The target is a bacterial polymerase beta nucleotidyltransferase domain-containing protein.

Target sequence: MRDVISRIPPRYRRDIKRAIKILKEEGCTEIFLFGSLVEGDIREDSDIDLAIRGCPPDKYFHILGKLLLELDHSVDLVNLDREDAFAKHLEREGSLVYVS

Starting minibinder sequence: SRRERMERRVREVKEEFPVKFSLNNANYLRALRRLEENGEATDANREAVLDETAGKHAPIASDFRRAMREARQ

The two are predicted to dock like this:
Amino acid sequence: MRDVISRIPPRYRRDIKRAIKILKEEGCTEIFLFGSLVEGDIREDSDIDLAIRGCPPDKYFHILGKLLLELDHSVDLVNLDREDAFAKHLEREGSLVYVS
Amino acid sequence: SRRERMERRVREVKEEFPVKFSLNNANYLRALRRLEENGEATDANREAVLDETAGKHAPIASDFRRAMREARQ
């Protein structure tokens, strides 16, 4: 599957790799990209938009802080396991790209 | 030098903020534990604790981003 990832600039790909490592180490089982990075509307100040499953829910703010500290770009993190309206929208109509 | 001063400012920001994020998460865990101890750990109550904690995380994250932007100038 060739692919949305190859269109992402290298500086974002480095941060995506760091984010995947952090998220897996913290126990998340599935990691997805969404938003401008996968939709192709990438600006210099674009966020890295991540969606996750399987993460221990009591670690959410620990993980969010760690990503903010370790990554060079701003990060938005959505826990799909919450199944709130936004998570359901992303799964139904969003462009989720599985990355790990 | 100017670069050395910038590097010092960046380092100071990166040393200050981990504590703030960790404390906010620790408060989140303590609030969840209190719900369980009181027999109040419903889905609605856990969601309220999460929302309250997110409200406290947002300004810390905003402050961090601003401090980093200023340190790099």
């Amino acid at each position: 599957m060739r692919d949305v990832i190859s269109r992402i600039p290298p500086r974002y790909r480095r941060d995506i790799k760091r984010a995947i490592k952090i998220l897996k180490e913290e126990g998340c089982t599935e990691i997805f990209l969404f938003g401008s990075l996968v939709e192709g509307d990438i600006r210099e100040d674009s966020d890295i938009d991540l969606a996750i499953r399987g993460c221990p829910p009591d670690k959410y703010f620990h993980i969010l802080g760690k990503l903010l500290l370790e990554l060079d770009h701003s990060v938005d993190l959505v826990n799909l396991d919450r199944e709130d309206a936004f998570a359901k929208h992303l799964e139904r109509e969003g462009s989720l790209v599985y990355v790990s | 030098s100017r670069r050395e001063r910038m590097e010092r400012r960046v380092r100071e920001v990166k040393e200050e903020f981990p504590v703030k994020f960790s404390l906010n998460n620790a408060n989140y865990l303590r609030a969840l534990r209190r719900l369980e101890e009181n027999g109040e750990a419903t889905d609605a109550n856990r969601e309220a604790v999460l929302d309250e904690t997110a409200g406290k995380h947002a300004p810390i994250a905003s402050d961090f981003r601003r401090a980093m932007r200023e340190a790099r100038q």

All structures and binding effects described here are computed predictions rather than measurements.

## Step 1: F17V and L50V

Binder F17, on helix 1, only grazes target L69, while L50, on helix 2, rests against target F61 and R82. What happens when F17V and L50V make both smaller?

Result: The pair is predicted to weaken binding, and the starting design remains the parent sequence, the best so far on which each step builds. The variant cannot be placed reliably on the target. Lost hydrophobic contact may be the cause, but neither substitution can be singled out.

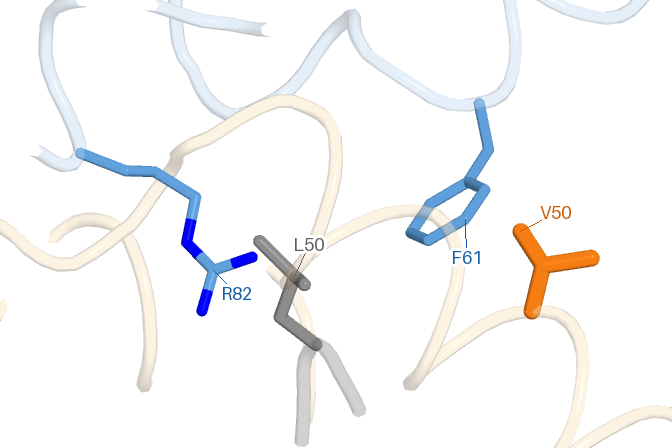
L50V overlaid on the parent pose, with the old side chain gray, the new one orange, and target F61 and R82 blue. These views use one predicted model apiece and draw its polar contacts as dashes; the text counts only contacts that most of the models share.

## Step 2: N25Y

Binder N25, on helix 1, touches target F61 and H62 and hydrogen bonds to the H62 backbone. How does an aromatic ring, N25Y, fare here?

Result: Predicted binding is far weaker, and N25 stays. No dependable pose emerges, but tyrosine is probably too large to take the place of a compact amide so near the target's backbone.

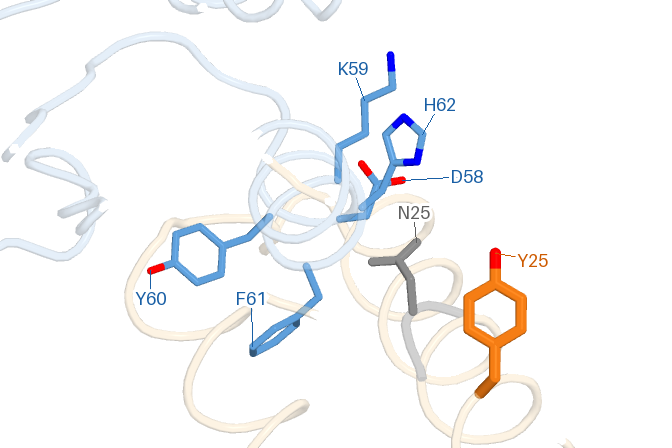
N25Y overlaid on the parent pose beside target D58 through H62.

## Step 3: F64V

On helix 2, binder F64 lies against target L68 and L69. What does F64V, still hydrophobic but smaller, do?

Result: The substitution is predicted to be strongly deleterious and is dropped. Its contacts are uncertain, though a short, branched valine presumably cannot span the two leucines as the ring does.

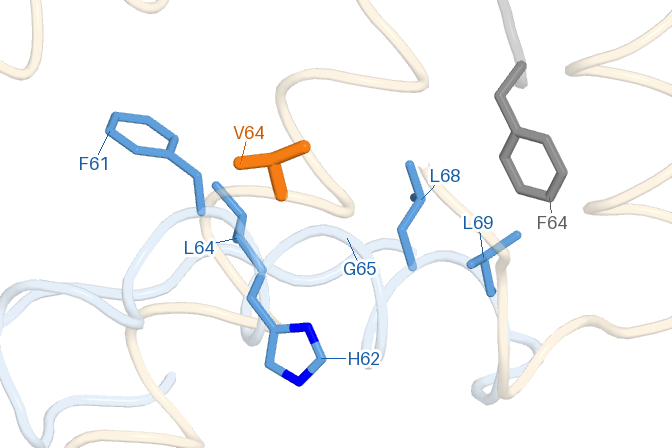
F64V laid onto the parent pose near target L64, G65, L68 and L69.

## Step 4: L50F

Binder L50 contacts target F61 and R82. What follows when L50F puts a ring in its place?

Result: L50F is predicted to strengthen binding and enters the parent sequence. F50 keeps both contacts and also reaches target Y60. Its broad face likely covers this aromatic patch more fully than leucine can.

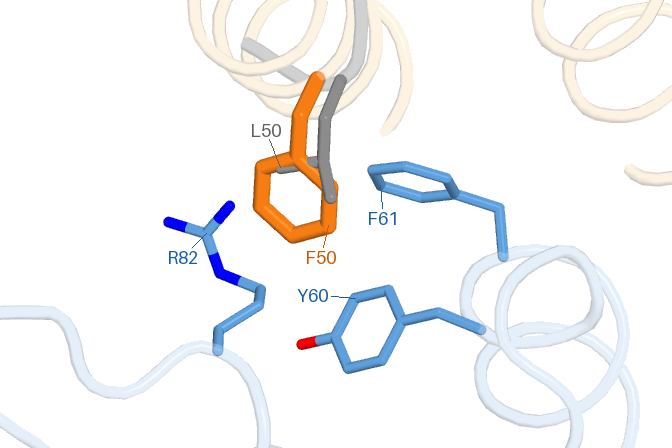
L50F with target Y60, F61 and R82.

## Step 5: L29F and F50D

Binder L29, on helix 1, leans on target D58, and F50 sits against target Y60, F61 and R82. How do L29F and F50D behave together?

Result: They are predicted to weaken binding greatly, with no clear bound arrangement, and neither is kept. Aspartate could in principle pair with R82, but burying its charge beside aromatic rings is probably costly. L29F may also contribute.

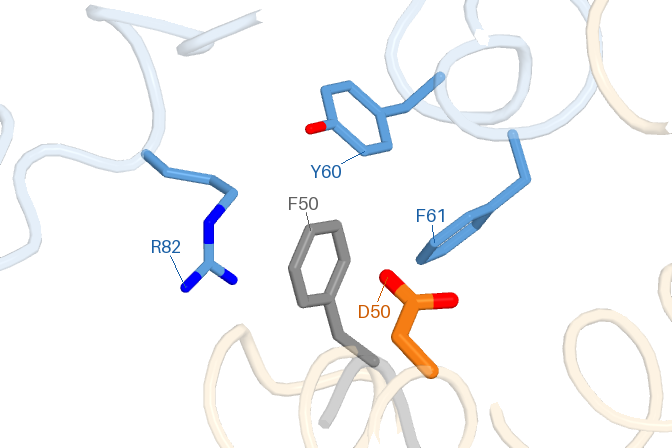
F50D superimposed on the parent pose with target Y60, F61 and R82.

## Step 6: A54L and H57F

On binder helix 2, A54 touches target F61, and H57 touches target F61 and L64. What comes of adding hydrophobic bulk through A54L and H57F?

Result: A large loss of binding is predicted, so the parent sequence stands. With no trustworthy pose, crowding around F61 is only a plausible explanation, and either substitution could be responsible.

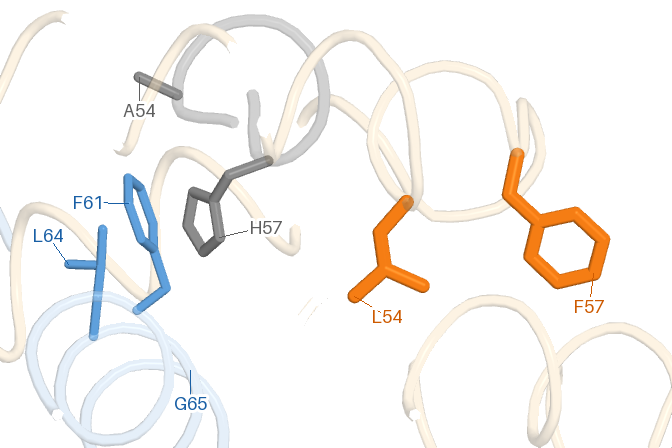
A54L and H57F overlaid on the parent pose near target F61, L64 and G65.

## Step 7: N25D

Binder N25 meets target F61 and H62, with a hydrogen bond to the latter's backbone. Does it matter if N25D keeps the shape but turns the amide into an acid?

Result: N25D is predicted to be strongly deleterious and is discarded. Although its placement is unresolved, charged aspartate has no side-chain hydrogen to donate and probably pays more to shed water beside F61.

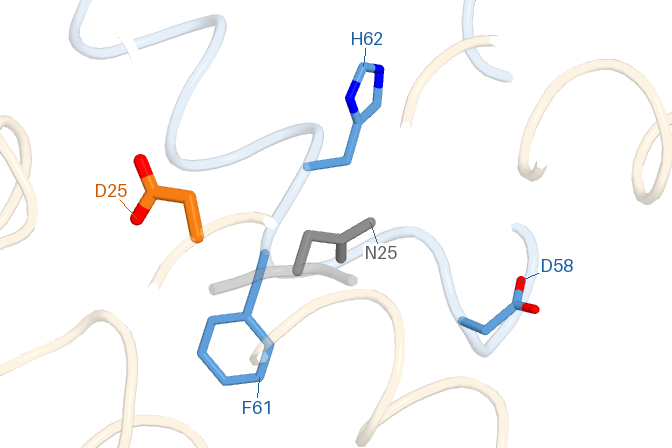
N25D laid onto the parent pose with target D58, F61 and H62.

## Step 8: R65L

Binder R65, on helix 2, only brushes target L68 and S74. What is the effect of removing its charge with R65L?

Result: Modelled binding weakens sharply, no reliable pose is found, and R65 is retained. Such faint contacts do not explain so large an effect.

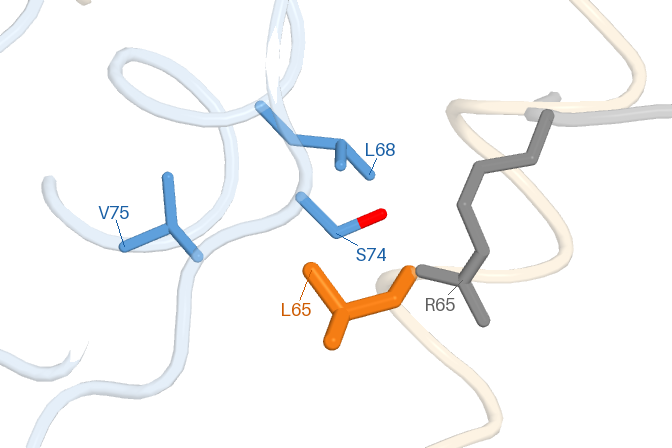
R65L overlaid on the parent pose near target L68, S74 and V75.

## Step 9: F21W and E47N

Binder F21, on helix 1, covers target G65, L68 and L69. Binder E47, on helix 2, forms a salt bridge with target R82 in the starting design but now hardly reaches it. What do F21W and E47N do?

Result: This pair is predicted to be highly deleterious and is set aside, its geometry uncertain. Tryptophan may overfill the shallow space above G65, and asparagine gives up a charge near R82. The two effects cannot be separated.

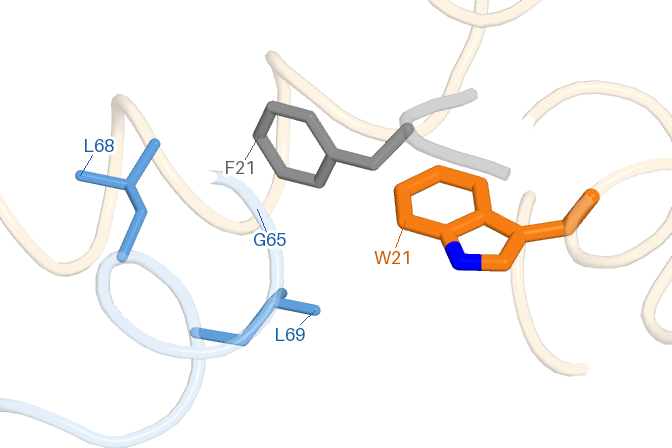
F21W superimposed on the parent pose with target G65, L68 and L69.

## Step 10: F64A

Binder F64 spans target L68 and L69. Alanine suits a helix better than valine does, so how does F64A turn out?

Result: F64A is predicted to weaken binding severely, and F64 stays. Neither small replacement yields a convincing pose, suggesting that helix preference cannot make up for the ring's lost surface.

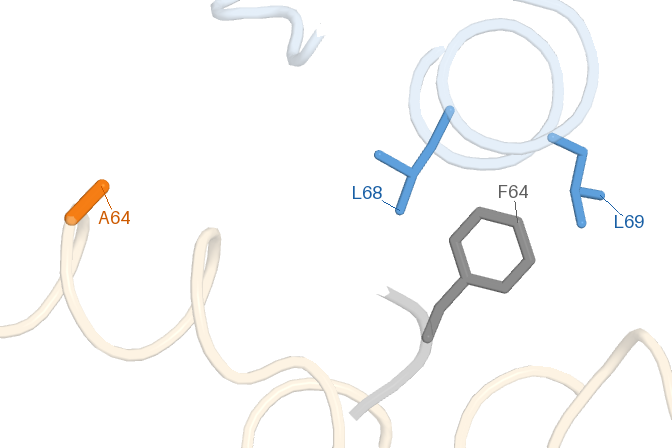
F64A laid onto the parent pose beside target L68 and L69.

## Step 11: P18I and E47D

Binder P18, within helix 1, contacts target L69, while E47 just skims target R82. Where do P18I and E47D lead?

Result: Together they are predicted to strengthen binding greatly, and both join the parent sequence. I18 still touches L69, and D47 forms a salt bridge with R82. Binder K14 gains contact with target L69, and binder F17 with target G65 and L68. Meanwhile binder F21 loses L69, and N25 loses its packing and hydrogen bond with target H62. Removing a helix-distorting proline and securing the salt bridge could each help.

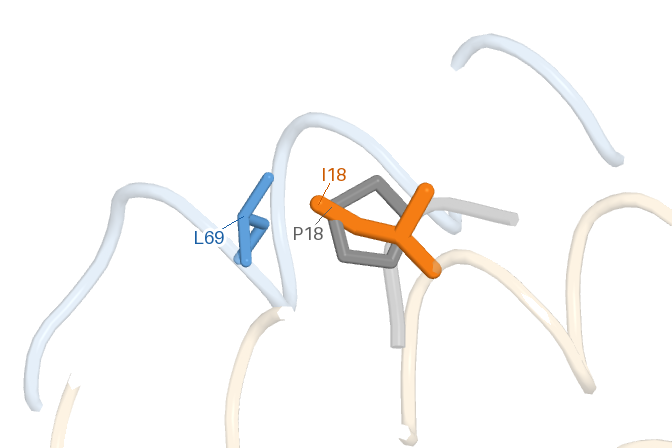
P18I next to target L69.

## Step 12: K14R

Binder K14, on helix 1, now lies along target L69. Does K14R, with a different positively charged group, change anything?

Result: The substitution is predicted to be roughly neutral, so K14 remains. R14 keeps the contact and adds a hydrogen bond to the L69 backbone, which may do little more than replace a bond to water.

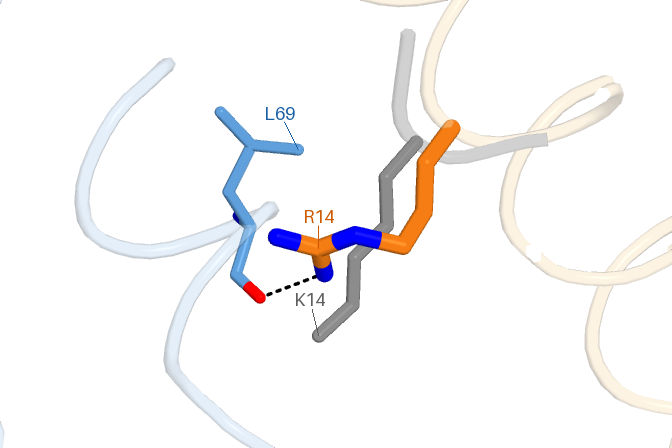
K14R beside target L69.

## Step 13: N25W and Y28K

Binder N25 and Y28, a turn apart on helix 1, both touch target F61. What if N25W introduces a ring while Y28K exchanges one for a charge?

Result: Binding is predicted to be much weaker, and neither is carried forward. No pose is well supported. Tryptophan may be too bulky at position 25, as tyrosine seems to be, while lysine may give up useful aromatic packing.

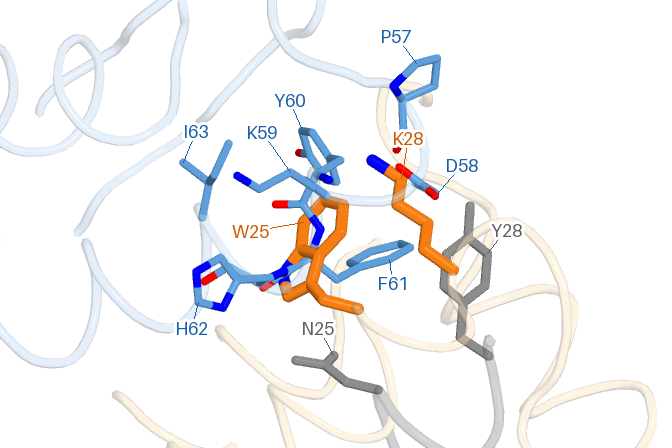
N25W and Y28K overlaid on the parent pose with target P57 through I63.

## Step 14: I18L and H57L

Binder I18 touches target L69, and H57 touches target F61. How does leucine serve at both sites, as I18L and H57L?

Result: The combination is predicted to be about neutral and is not adopted. L18 has no consistent target contact, whereas L57 meets target F61 and L64. Binder F21 trades target L64 and L68 for F61 and H62, and binder F17 leaves target G65. Gains and losses may cancel. The tolerance of L57 hints that histidine is not essential here.

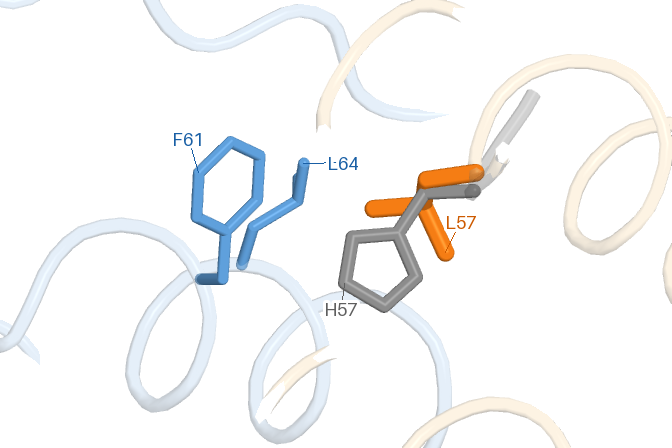
H57L with target F61 and L64.

## Step 15: F50L

Binder F50 contacts target Y60, F61 and R82. With I18 and D47 now present, what does the reversal F50L do?

Result: It is predicted to be strongly deleterious, and F50 is kept. Leucine holds on to F61 and R82 but misses Y60, supporting the idea that the ring's extra reach matters.

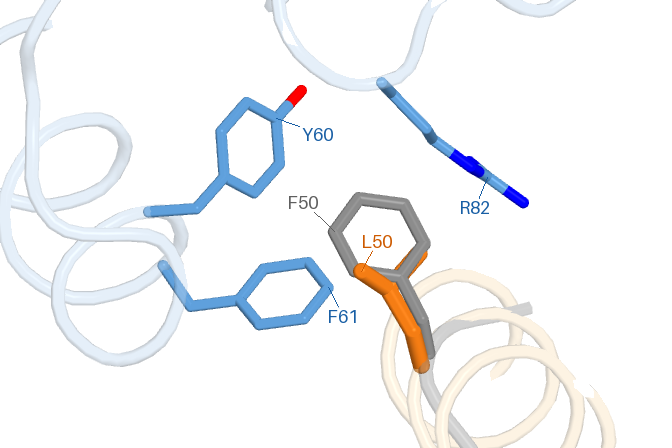
F50L against target Y60, F61 and R82.

## Step 16: N27R and F50L

Binder N27, on helix 1, has no lasting contact with the target, while F50 lies on target Y60, F61 and R82. What happens when N27R accompanies F50L?

Result: Predicted binding again weakens greatly, leaving the parent sequence unchanged. R27 finds no stable partner, and L50 again lacks Y60, the likely source of the loss. An added contact between binder L29 and target D58 does not appear to compensate.

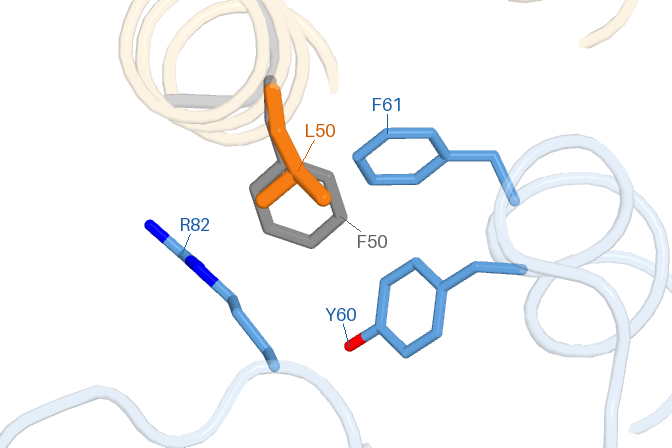
F50L in this double variant, with target Y60, F61 and R82.

## Step 17: I18A

Binder I18 rests on target L69. What does trimming it to a methyl group with I18A bring?

Result: I18A is predicted to be beneficial and becomes part of the parent sequence. A18 still touches L69. Binder K14 gains a hydrogen bond to the target L69 backbone, F21 regains L69, and N25 recovers its hydrogen bond to target H62, although binder F17 loses target G65, L68 and L69. Small, helix-favoring alanine may let helix 1 settle more comfortably than isoleucine, leucine or proline allows.

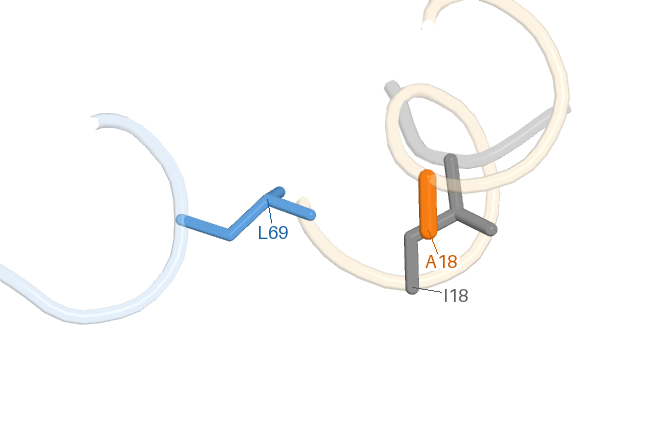
I18A alongside target L69.

## Step 18: Y28R and R72K

Binder Y28 lies against target D58 and F61, while R72, at the end of helix 2, makes only glancing contact with target D72. How do Y28R and R72K fare?

Result: The pair is predicted to weaken binding markedly and is rejected, with no credible pose. Arginine might attract D58 yet replace the ring poorly against F61, though an effect of R72K cannot be excluded.

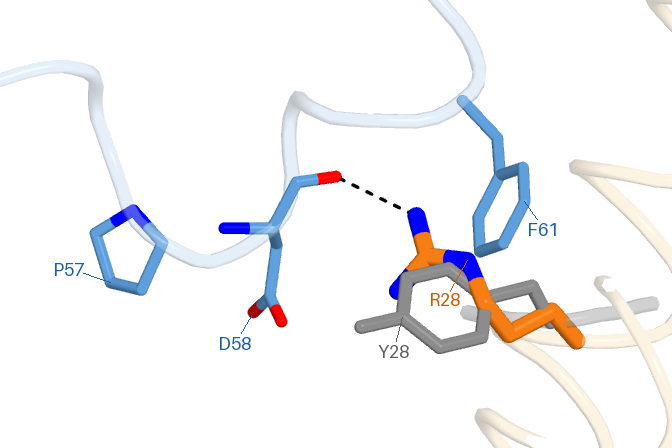
Y28R laid onto the parent pose near target P57, D58 and F61.

## What the predictions favor

The best design carries P18A, E47D and L50F and is predicted to bind far more strongly than the starting design, through a confidently modelled interface.

Final sequence: SRRERMERRVREVKEEFAVKFSLNNANYLRALRRLEENGEATDANRDAVFDETAGKHAPIASDFRRAMREARQ

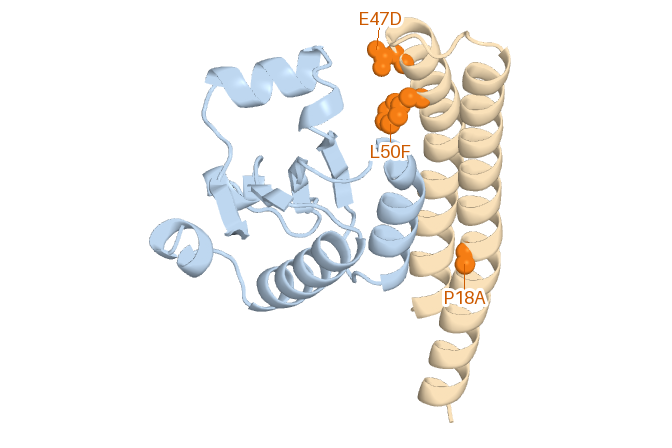
The whole final complex, with the target pale blue, the binder pale orange, and side chains that differ from the start as orange spheres.

The predictions favor a binder that covers two hydrophobic patches on the target. At target Y60 and F61, they prefer phenylalanine at binder position 50, where leucine falls short of Y60. Binder Y28, T53, A54 and H57 also surround F61, and leucine appears tolerable at 57. At target L68 and L69, they favor the large ring of binder F64 over valine or alanine, with F21 alongside and a small alanine at 18. The case for keeping F21, Y28 and A54 is less certain, since each changes only in a pair.

Among the binder's polar positions, the predictions favor the compact, neutral N25 by the target H62 backbone, over either an acid or a ring. Acidic D47 and D51 pair with target R82, and lysine or arginine at 14 serves about equally beside target L69. The models caution against adding bulk indiscriminately around target F61, trading the binder's interface rings for charges, and replacing binder R65 with leucine, however slight its contacts look.